Side-chain swaps in a minibinder against restriction endonuclease subunit S

The target is restriction endonuclease subunit S from Bacillota, possibly just one domain of it: MPDCTLSEIANVNPTRTLSKGCIAKCYDMSCLPTRGCVPEGGEIKAYNGGVRFQNGDTLIARITPCLENGKAAYINILNDKEVAFGSTEYIVFSPVDTMPSSFYYFLIRSKKFRAFALQYMNGSSGRQRVSGDELAAFPLTKPSHEALSRFDMVAKPVLEQFKVASLEINRLNALQQLIIASISSR

Starting minibinder: MRRIRRRIRARRRGIEEILELLRQLSEAKDRIRELMKILAILVAKYLSSRSSRRGNRRSSRRYRREIYEALRELRREMEEYIELQERLEEAL

Backbone model:
Amino acid sequence: MPDCTLSEIANVNPTRTLSKGCIAKCYDMSCLPTRGCVPEGGEIKAYNGGVRFQNGDTLIARITPCLENGKAAYINILNDKEVAFGSTEYIVFSPVDTMPSSFYYFLIRSKKFRAFALQYMNGSSGRQRVSGDELAAFPLTKPSHEALSRFDMVAKPVLEQFKVASLEINRLNALQQLIIASISSR
Amino acid sequence: MRRIRRRIRARRRGIEEILELLRQLSEAKDRIRELMKILAILVAKYLSSRSSRRGNRRSSRRYRREIYEALRELRREMEEYIELQERLEEAL
Repeated sequence: MPDCTLSEIANVNPTRTLSKGCIAKCYDMSCLPTRGCVPEGGEIKAYNGGVRFQNGDTLIARITPCLENGKAAYINILNDKEVAFGSTEYIVFSPVDTMPSSFYYFLIRSKKFRAFALQYMNGSSGRQRVSGDELAAFPLTKPSHEALSRFDMVAKPVLEQFKVASLEINRLNALQQLIIASISSR
Repeated sequence: MRRIRRRIRARRRGIEEILELLRQLSEAKDRIRELMKILAILVAKYLSSRSSRRGNRRSSRRYRREIYEALRELRREMEEYIELQERLEEAL
């Protein structure tokens, strides 16, 4: 029995400091994974717009077909206090108060949240995107402090494991391409 | 009474599933590491067979085939690893 909405326990699209022209990491929509939690690739360039984010932020794509394909991420690959940026079509969830940052990533990957989010795309309106306010209207039972603490004791190490594994898989994929190129040439 | 015991058992099963998935992830990582060692050896043998004084086309073709087979196995293991991660996401 729901007693709150996600908006009551999350900051949606929080303000992050990054001045136009500052050199920063950019992860555009192609960098956001459909499986897993770690953005791939990226480039360094001058900030000139786009959604800003930092470690501990959860990203979800709000636009068709990226939302339907499950493009989302948990950000834990940046340097301490580093701000990165990407697509204007990201929605950012970050913790309020003492909420663990891990909560939001697993929430947006849950079947209940996905069903809620996708209902907006299956409407008769022909919509191409949902808003942060609409996703943040997701109803839930507010977890107790004790439940959140127990969850985070497991969830945070799991997210660290995902980060290590994803970075290793990315390196292995790159190495495979080099090997194939080497043995395919005469 | 039964409801309480059922909830305790359900919580324990959830935790046990997560721990088992973490163990399987660790084992998959180990298998990938071993495949990379095998690939390193095969690539070295392939390069040696091409750069020898007499070049050996039969050996080069055999090592090349073995490399492609090992790469196919590596891709299969990486997909298994990703599937285990997805199962872990669902379990949490």

The structures and all effects on binding are a model's predictions, and none of them was measured.

1. The first round made R64K and L71F in the starting design, the initial template (the best design so far). On the binder's second helix, Arg64 lay against target Ile183 and hydrogen-bonded to its backbone, while Leu71 rested on target Gln176, Ile179 and Ile180. With these swaps, predicted engagement was impaired, so the template stayed. Both new residues kept the old partners, but binder Tyr81 lost its hydrogen bond to target Gln161. The phenyl ring may have been too bulky, though neither swap was tested alone.

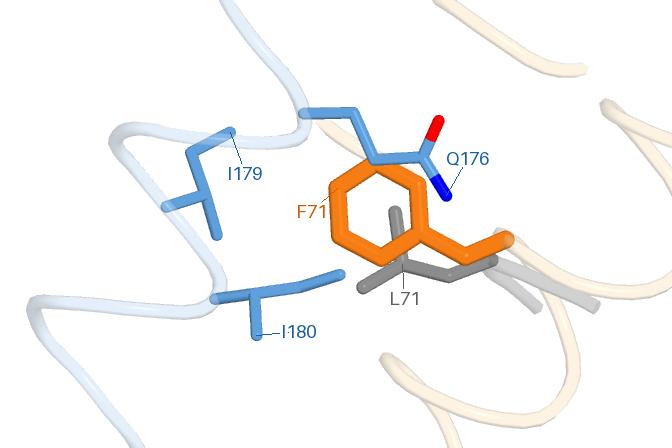
L71F beside target Gln176, Ile179 and Ile180, with the old side chain gray, the new one orange and target residues blue. In every panel, a dashed line is a polar contact in that particular model; the description keeps to bonds found in a majority of the models.

2. E89K and L92W changed the binder's C-terminal end. Glu89 hydrogen-bonded to target Tyr105 and touched Phe106 and Phe162, while Leu92 sat among target Phe106, Phe151, Val154 and Val158. The modelled complex appeared about as stable as the template, which was kept. Trp92 additionally reached target Ala155. Lys89 traded the Tyr105 bond for one to the backbone of target Gly36 and came near the like-charged Arg109, so gains and losses may have cancelled.

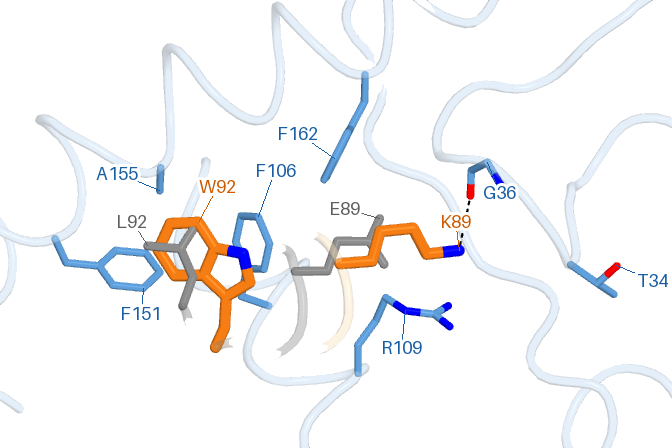
L92W and E89K with target Gly36, Phe106, Arg109, Phe151, Ala155 and Phe162.

3. Next came Y46F with L71F. Tyr46, on the binder's first helix, leaned on target Ile183, and Leu71 covered target Gln176, Ile179 and Ile180. The prediction was a regression from the template, and the pair was dropped. Both rings kept the same neighbours, so the contacts offered no explanation. Two setbacks sharing L71F cast suspicion on that swap without proving it responsible.

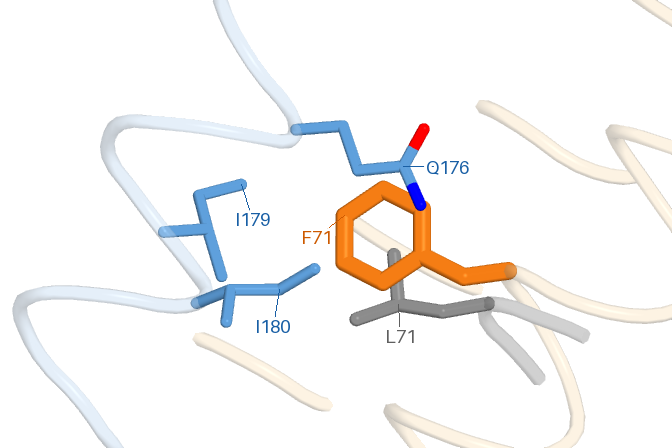
L71F against target Gln176, Ile179 and Ile180.

4. This round combined L88W and E89D. Binder Leu88 lay on target Val158 and Phe162, next to Glu89 and its bond to target Tyr105. The variant was predicted to bind far less strongly and was discarded. The model could not place it reliably, leaving no new contacts to read. Tryptophan may have crowded the site, or the shorter aspartate may have held its charge too near the aromatic patch.

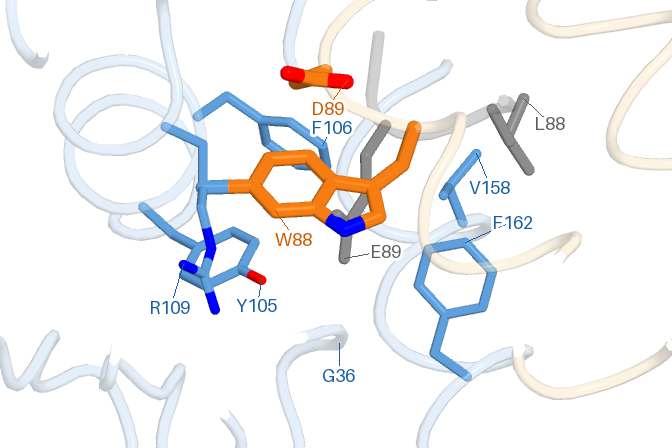
E89D and L88W with target Tyr105, Phe106, Arg109, Val158 and Phe162.

5. L74I was paired with E89D. Binder Leu74 touched target Gln176, and Glu89 met target Tyr105, Phe106 and Phe162. The swaps greatly weakened predicted binding and were not kept. Again no dependable binding geometry emerged. The shared aspartate was a natural suspect, although isoleucine branches close to the backbone and suits a helix less well than leucine does.

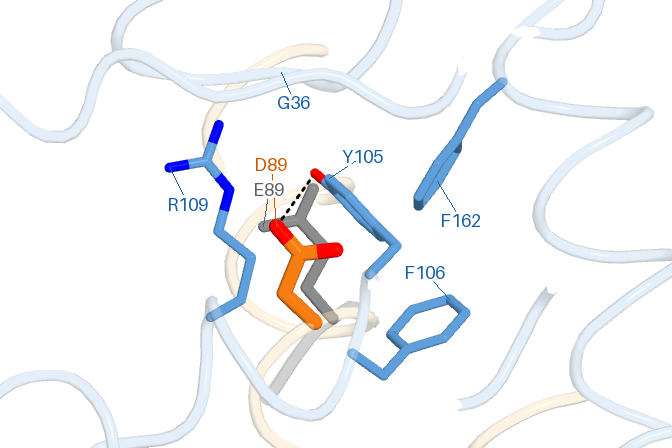
E89D near target Gly36, Tyr105, Phe106, Arg109 and Phe162.

6. L47V and L88K altered a leucine on each binder helix. Leu47 only grazed target Ser182, whereas Leu88 covered target Val158 and Phe162. Modelled engagement was severely impaired, and the template stood. The binder's placement was too uncertain to interpret. Putting a charge against hydrophobic side chains seemed the likelier cause, since Leu47 had little contact to lose.

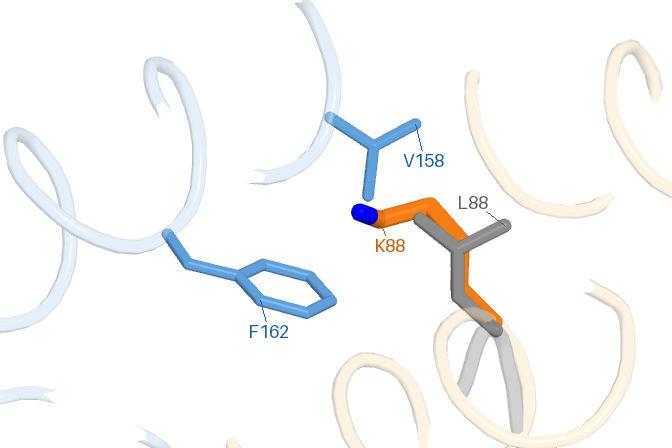
L88K beside target Val158 and Phe162, with the variant laid onto the earlier design's pose.

7. M78A and I82A trimmed the binder's second helix, where Met78 contacted target Leu172 and Ile82 contacted target Arg35. The computed complex appeared less stable than the template, so neither was retained. The alanines hardly reached target Ile169 and Arg35, respectively. Binder Arg33 gained a salt bridge to target Glu168, but Met36 and Leu74 lost packing and Tyr81 lost its hydrogen bond. Removing both side chains probably left the middle of the interface underfilled.

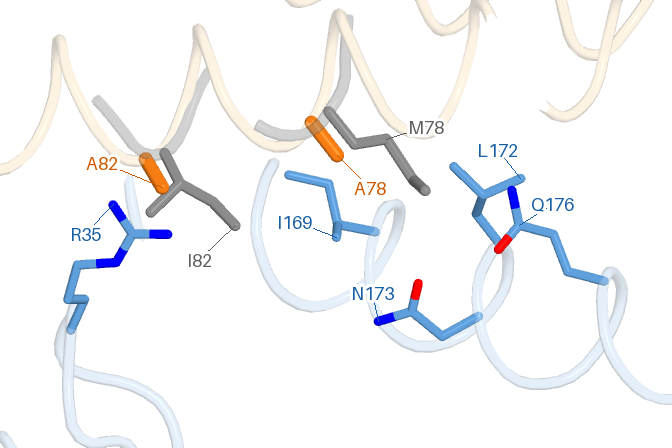
M78A and I82A with target Arg35, Ile169, Leu172, Asn173 and Gln176.

8. The next swaps were Q85S and L92I. Binder Gln85 lay against target Phe162, and Leu92 occupied the hydrophobic patch around target Phe106 and Phe151. The model showed a large regression, leaving the template in place. Ser85 scarcely met Phe162, Ile92 lost target Val154, and binder Glu79 lost its salt bridge to target Arg35. Reduced reach at either position could have loosened this end.

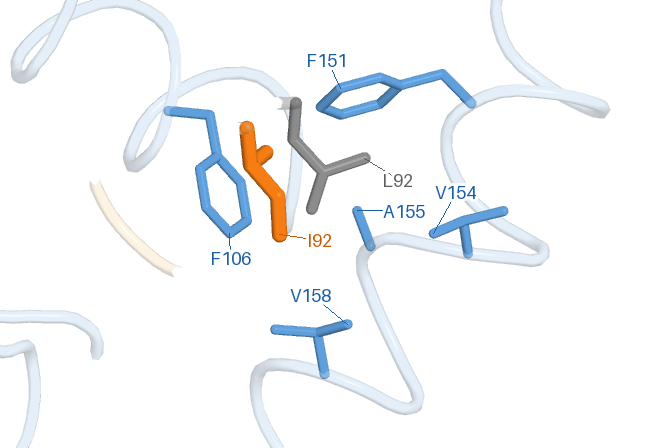
L92I among target Phe106, Phe151, Val154, Ala155 and Val158.

9. I67L went in with L74H. Binder Ile67 rested on target Ile183, and Leu74 on target Gln176. Bearing these swaps, the binder was expected to bind much less strongly, and they were set aside. Yet Leu67 added target Ile179, and His74 hydrogen-bonded to Gln176 and touched target Leu172. Binder Met78 shifted from Leu172 to Ile169, and Tyr81 lost its bond to target Gln161. The contacts did not explain so large a drop, though partly burying a polar histidine may have been costly.

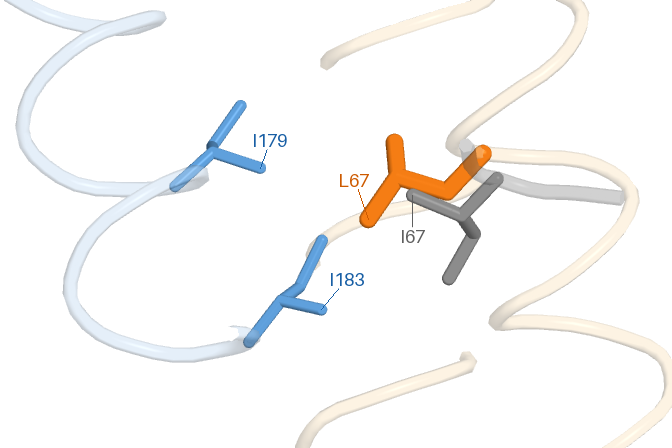
I67L beside target Ile179 and Ile183.

10. I67H and Y68W changed binder neighbours that both pressed on target Ile183, with Tyr68 also hydrogen-bonding to target Ser184. The pair sharply weakened predicted binding and was rejected. No trustworthy arrangement of the complex came out. Histidine brought polarity to a greasy contact, and tryptophan replaced the bonding hydroxyl with a larger ring system, so either could have been responsible.

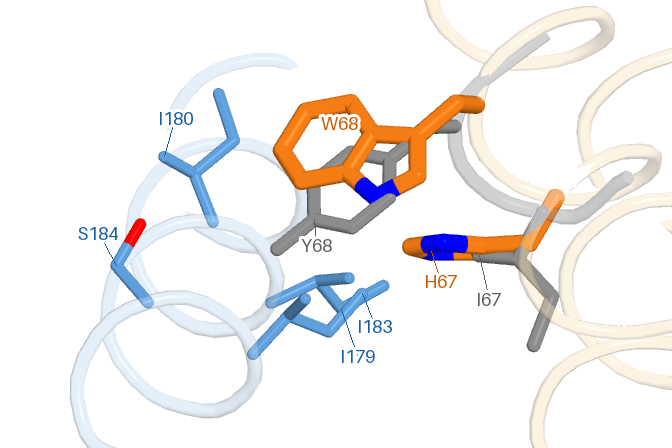
I67H and Y68W with target Ile179, Ile180, Ile183 and Ser184.

11. This round tried L22R and L92F. Leu22, on the binder's first helix, just brushed target Val158, while Leu92 touched target Phe106, Phe151, Val154 and Val158. Predicted engagement was enhanced, and the variant became the template. Arg22 lay along target Pro157 and Val158 and hydrogen-bonded to Gln161, which binder Tyr81 released. Phe92 kept the leucine's partners and added target Ala155. Arginine's long stem and polar tip plausibly suited that mixed surface, and the ring may have filled its patch better, but the credit could not be divided.

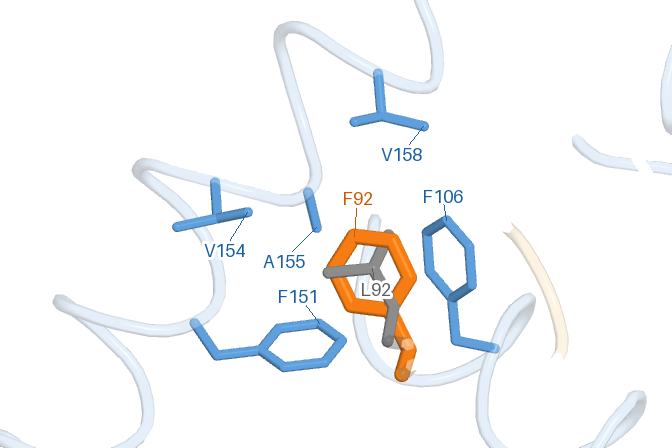
L92F among target Phe106, Phe151, Val154, Ala155 and Val158.

12. M36E and I82F were made on the new template. Binder Met36 lay on target Leu172 and Leu175, and Ile82 on target Arg35. The modelled complex appeared more stable, so both swaps were carried forward. Glu36 kept Leu172 and formed a salt bridge with target Arg171, despite the nearby negative charge of Glu168. Phe82 spanned target Arg35, Gly36 and Ile169, and binder Leu25, Lys29 and Ile32 gained packing. The charge pair, the broader ring or both may have seated the binder more closely.

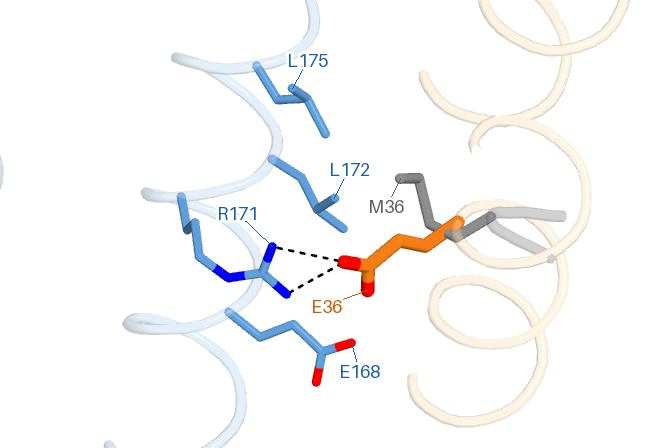
M36E with target Glu168, Arg171, Leu172 and Leu175.

13. L19R was combined with R64K. Binder Leu19 had no consistent target partner, and Arg64 bonded to the backbone of target Ile183. The prediction showed essentially no change from the template, which remained. Arg19 found no steady partner either, and Lys64 reproduced arginine's contacts. Lysine's apparent acceptability here pointed further toward L71F as the problem in round 1.

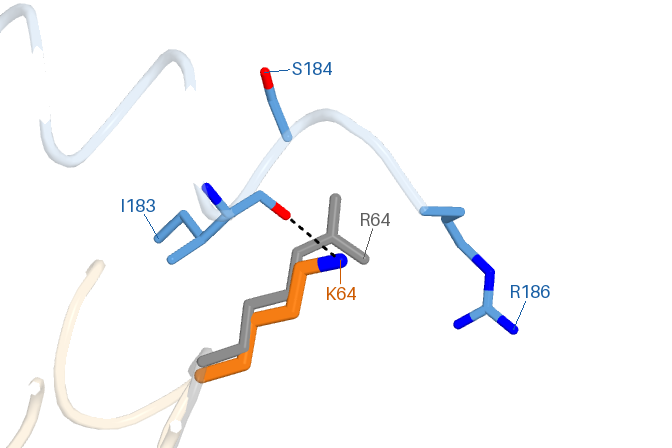
R64K near target Ile183, Ser184 and Arg186.

14. F82H and E86Q both faced target Arg35. Binder Phe82 lay against it as well as Gly36 and Ile169, and Glu86 formed a salt bridge with it. The variant was predicted to bind with about the same strength and was not adopted. His82 retained only Arg35, and Gln86 hardly touched it. Neither that salt bridge nor the phenyl ring's wider coverage therefore seemed essential.

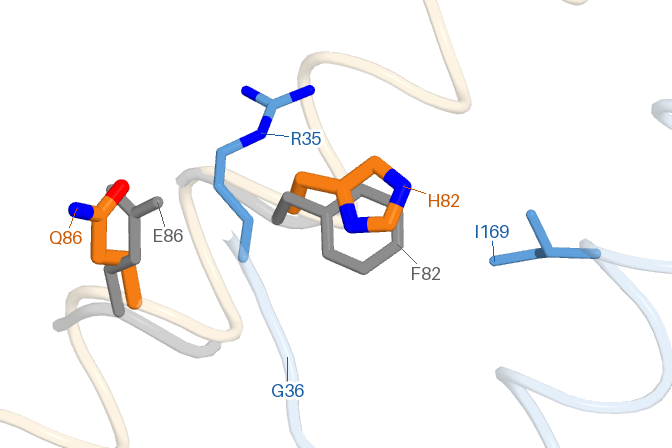
F82H and E86Q with target Arg35, Gly36 and Ile169.

15. Next were R33K and M78L. Binder Arg33 paired with target Glu168, and Met78 touched target Ile169 and Leu172. The swaps had no clear effect on predicted binding, so the template was kept. Lys33 made only glancing contact with Glu168. Leu78 held Ile169 while binder Leu74 picked up Leu172, suggesting that neighbouring hydrophobic residues could share the job.

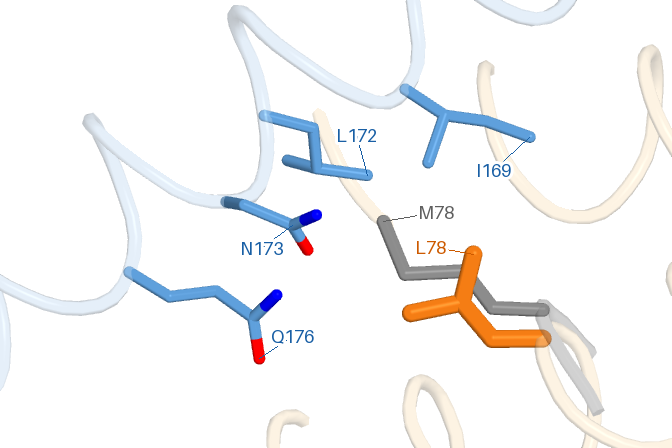
M78L with target Ile169, Leu172, Asn173 and Gln176.

16. E89L and F92M returned to the binder's tail. Glu89 bonded to target Tyr105 and touched Arg109 and Phe162, while Phe92 filled the patch beside target Phe151. Modelled engagement was roughly preserved, and the template did not change. Leu89 gave up the hydrogen bond but lay against target Phe106, Arg109 and Phe162. Met92 kept the ring's partners except target Val158. Nonpolar packing apparently sufficed, without the Tyr105 bond or an aromatic at 92.

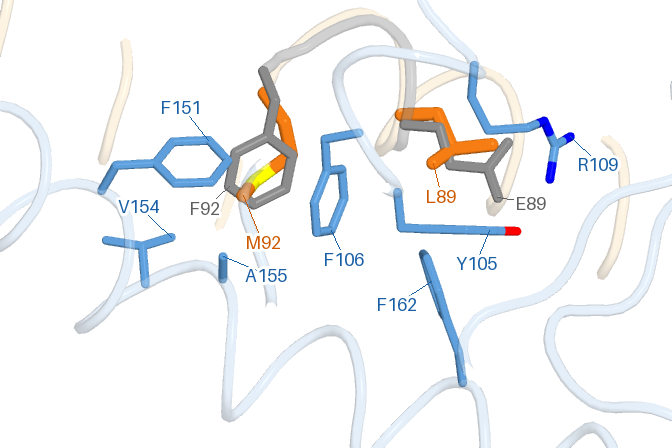
F92M and E89L with target Tyr105, Phe106, Arg109, Phe151, Val154, Ala155 and Phe162.

17. R50K accompanied F82V. Binder Arg50 hydrogen-bonded to the backbone of target Arg186, and Phe82 bridged target Arg35, Gly36 and Ile169. The computed complex appeared about as stable as the template, which stayed. Lys50 merely leaned on Arg186, and Val82 kept only Ile169. Binder Arg22 lost some contacts, while Ile32, Glu36 and Leu71 gained packing that may have compensated. Tolerance of both valine and histidine at 82 hinted that M36E mattered more in round 12.

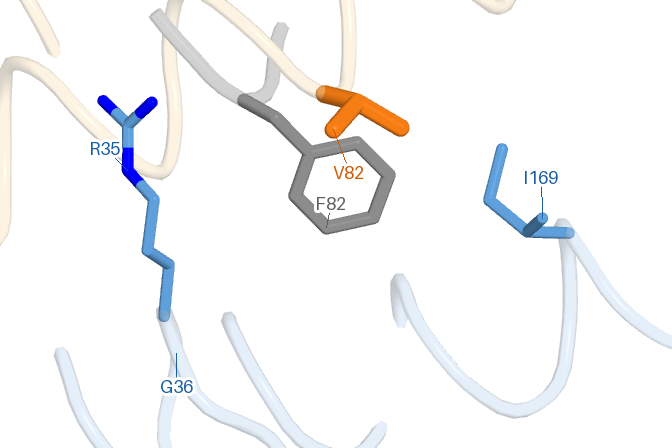
F82V with target Arg35, Gly36 and Ile169.

18. I67V was tried with E83W. Binder Ile67 sat on target Ile183, and Glu83 only skimmed target Arg35. The model showed no real change from the template, and neither swap was taken up. Val67 still reached Ile183, probably because it kept isoleucine's branched, nonpolar shape, and Trp83 stayed as peripheral as the glutamate.

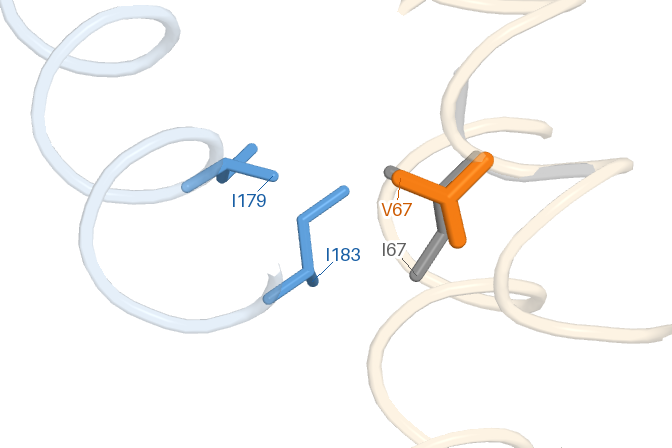
I67V beside target Ile179 and Ile183.

The best design was the round 12 template, carrying L22R, M36E, I82F and L92F. It was predicted to bind far better than the starting design, with a confidently modelled interface.

Final sequence: MRRIRRRIRARRRGIEEILELRRQLSEAKDRIRELEKILAILVAKYLSSRSSRRGNRRSSRRYRREIYEALRELRREMEEYFELQERLEEAF

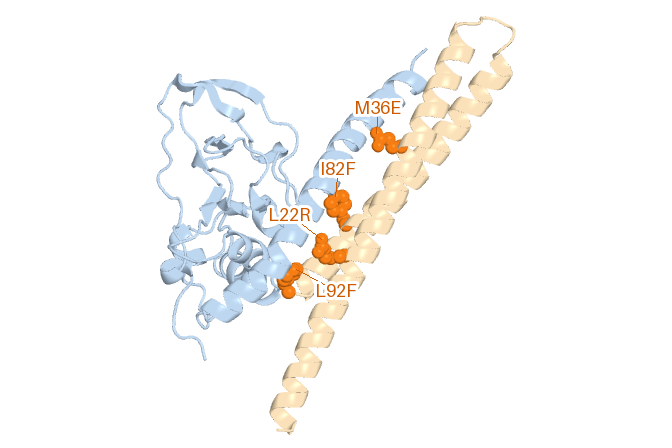
The whole final complex, with the target pale blue, the binder pale orange and the side chains that differ from the start as orange spheres.

Overall, the predictions favored two binder helices covering the target's hydrophobic strip from Phe151 to Ile183. At one end, they favored binder Leu88 on target Val158 and Phe162, Gln85 beside Phe162, and a sizeable hydrophobic residue at 92. Phenylalanine was in the best design, and tryptophan and methionine appeared tolerated. In the middle, methionine or leucine at binder position 78 suited target Ile169. Toward the other end, they favored binder Leu74 and Leu71 around target Gln176 and Ile180, isoleucine or valine at 67 against Ile183, and Tyr68 bonding to Ser184.

Along the edges, the favored binder residues were long and charged: Arg22 reaching target Gln161, Glu36 pairing with target Arg171, and arginine or lysine at 64 meeting the backbone of target Ile183. Binder positions 19, 33, 50, 82, 83 and 86 looked more forgiving, and 89 accepted lysine or leucine as well as glutamate.

Since every swap came in a pair, the warnings were provisional. The predictions argued most consistently against phenylalanine at binder position 71, aspartate at 89, and the replacements tried for Leu74 and Leu88. They also disfavored histidine at 67 with tryptophan at 68, serine at 85 with isoleucine at 92, and cutting both 78 and 82 back to alanine.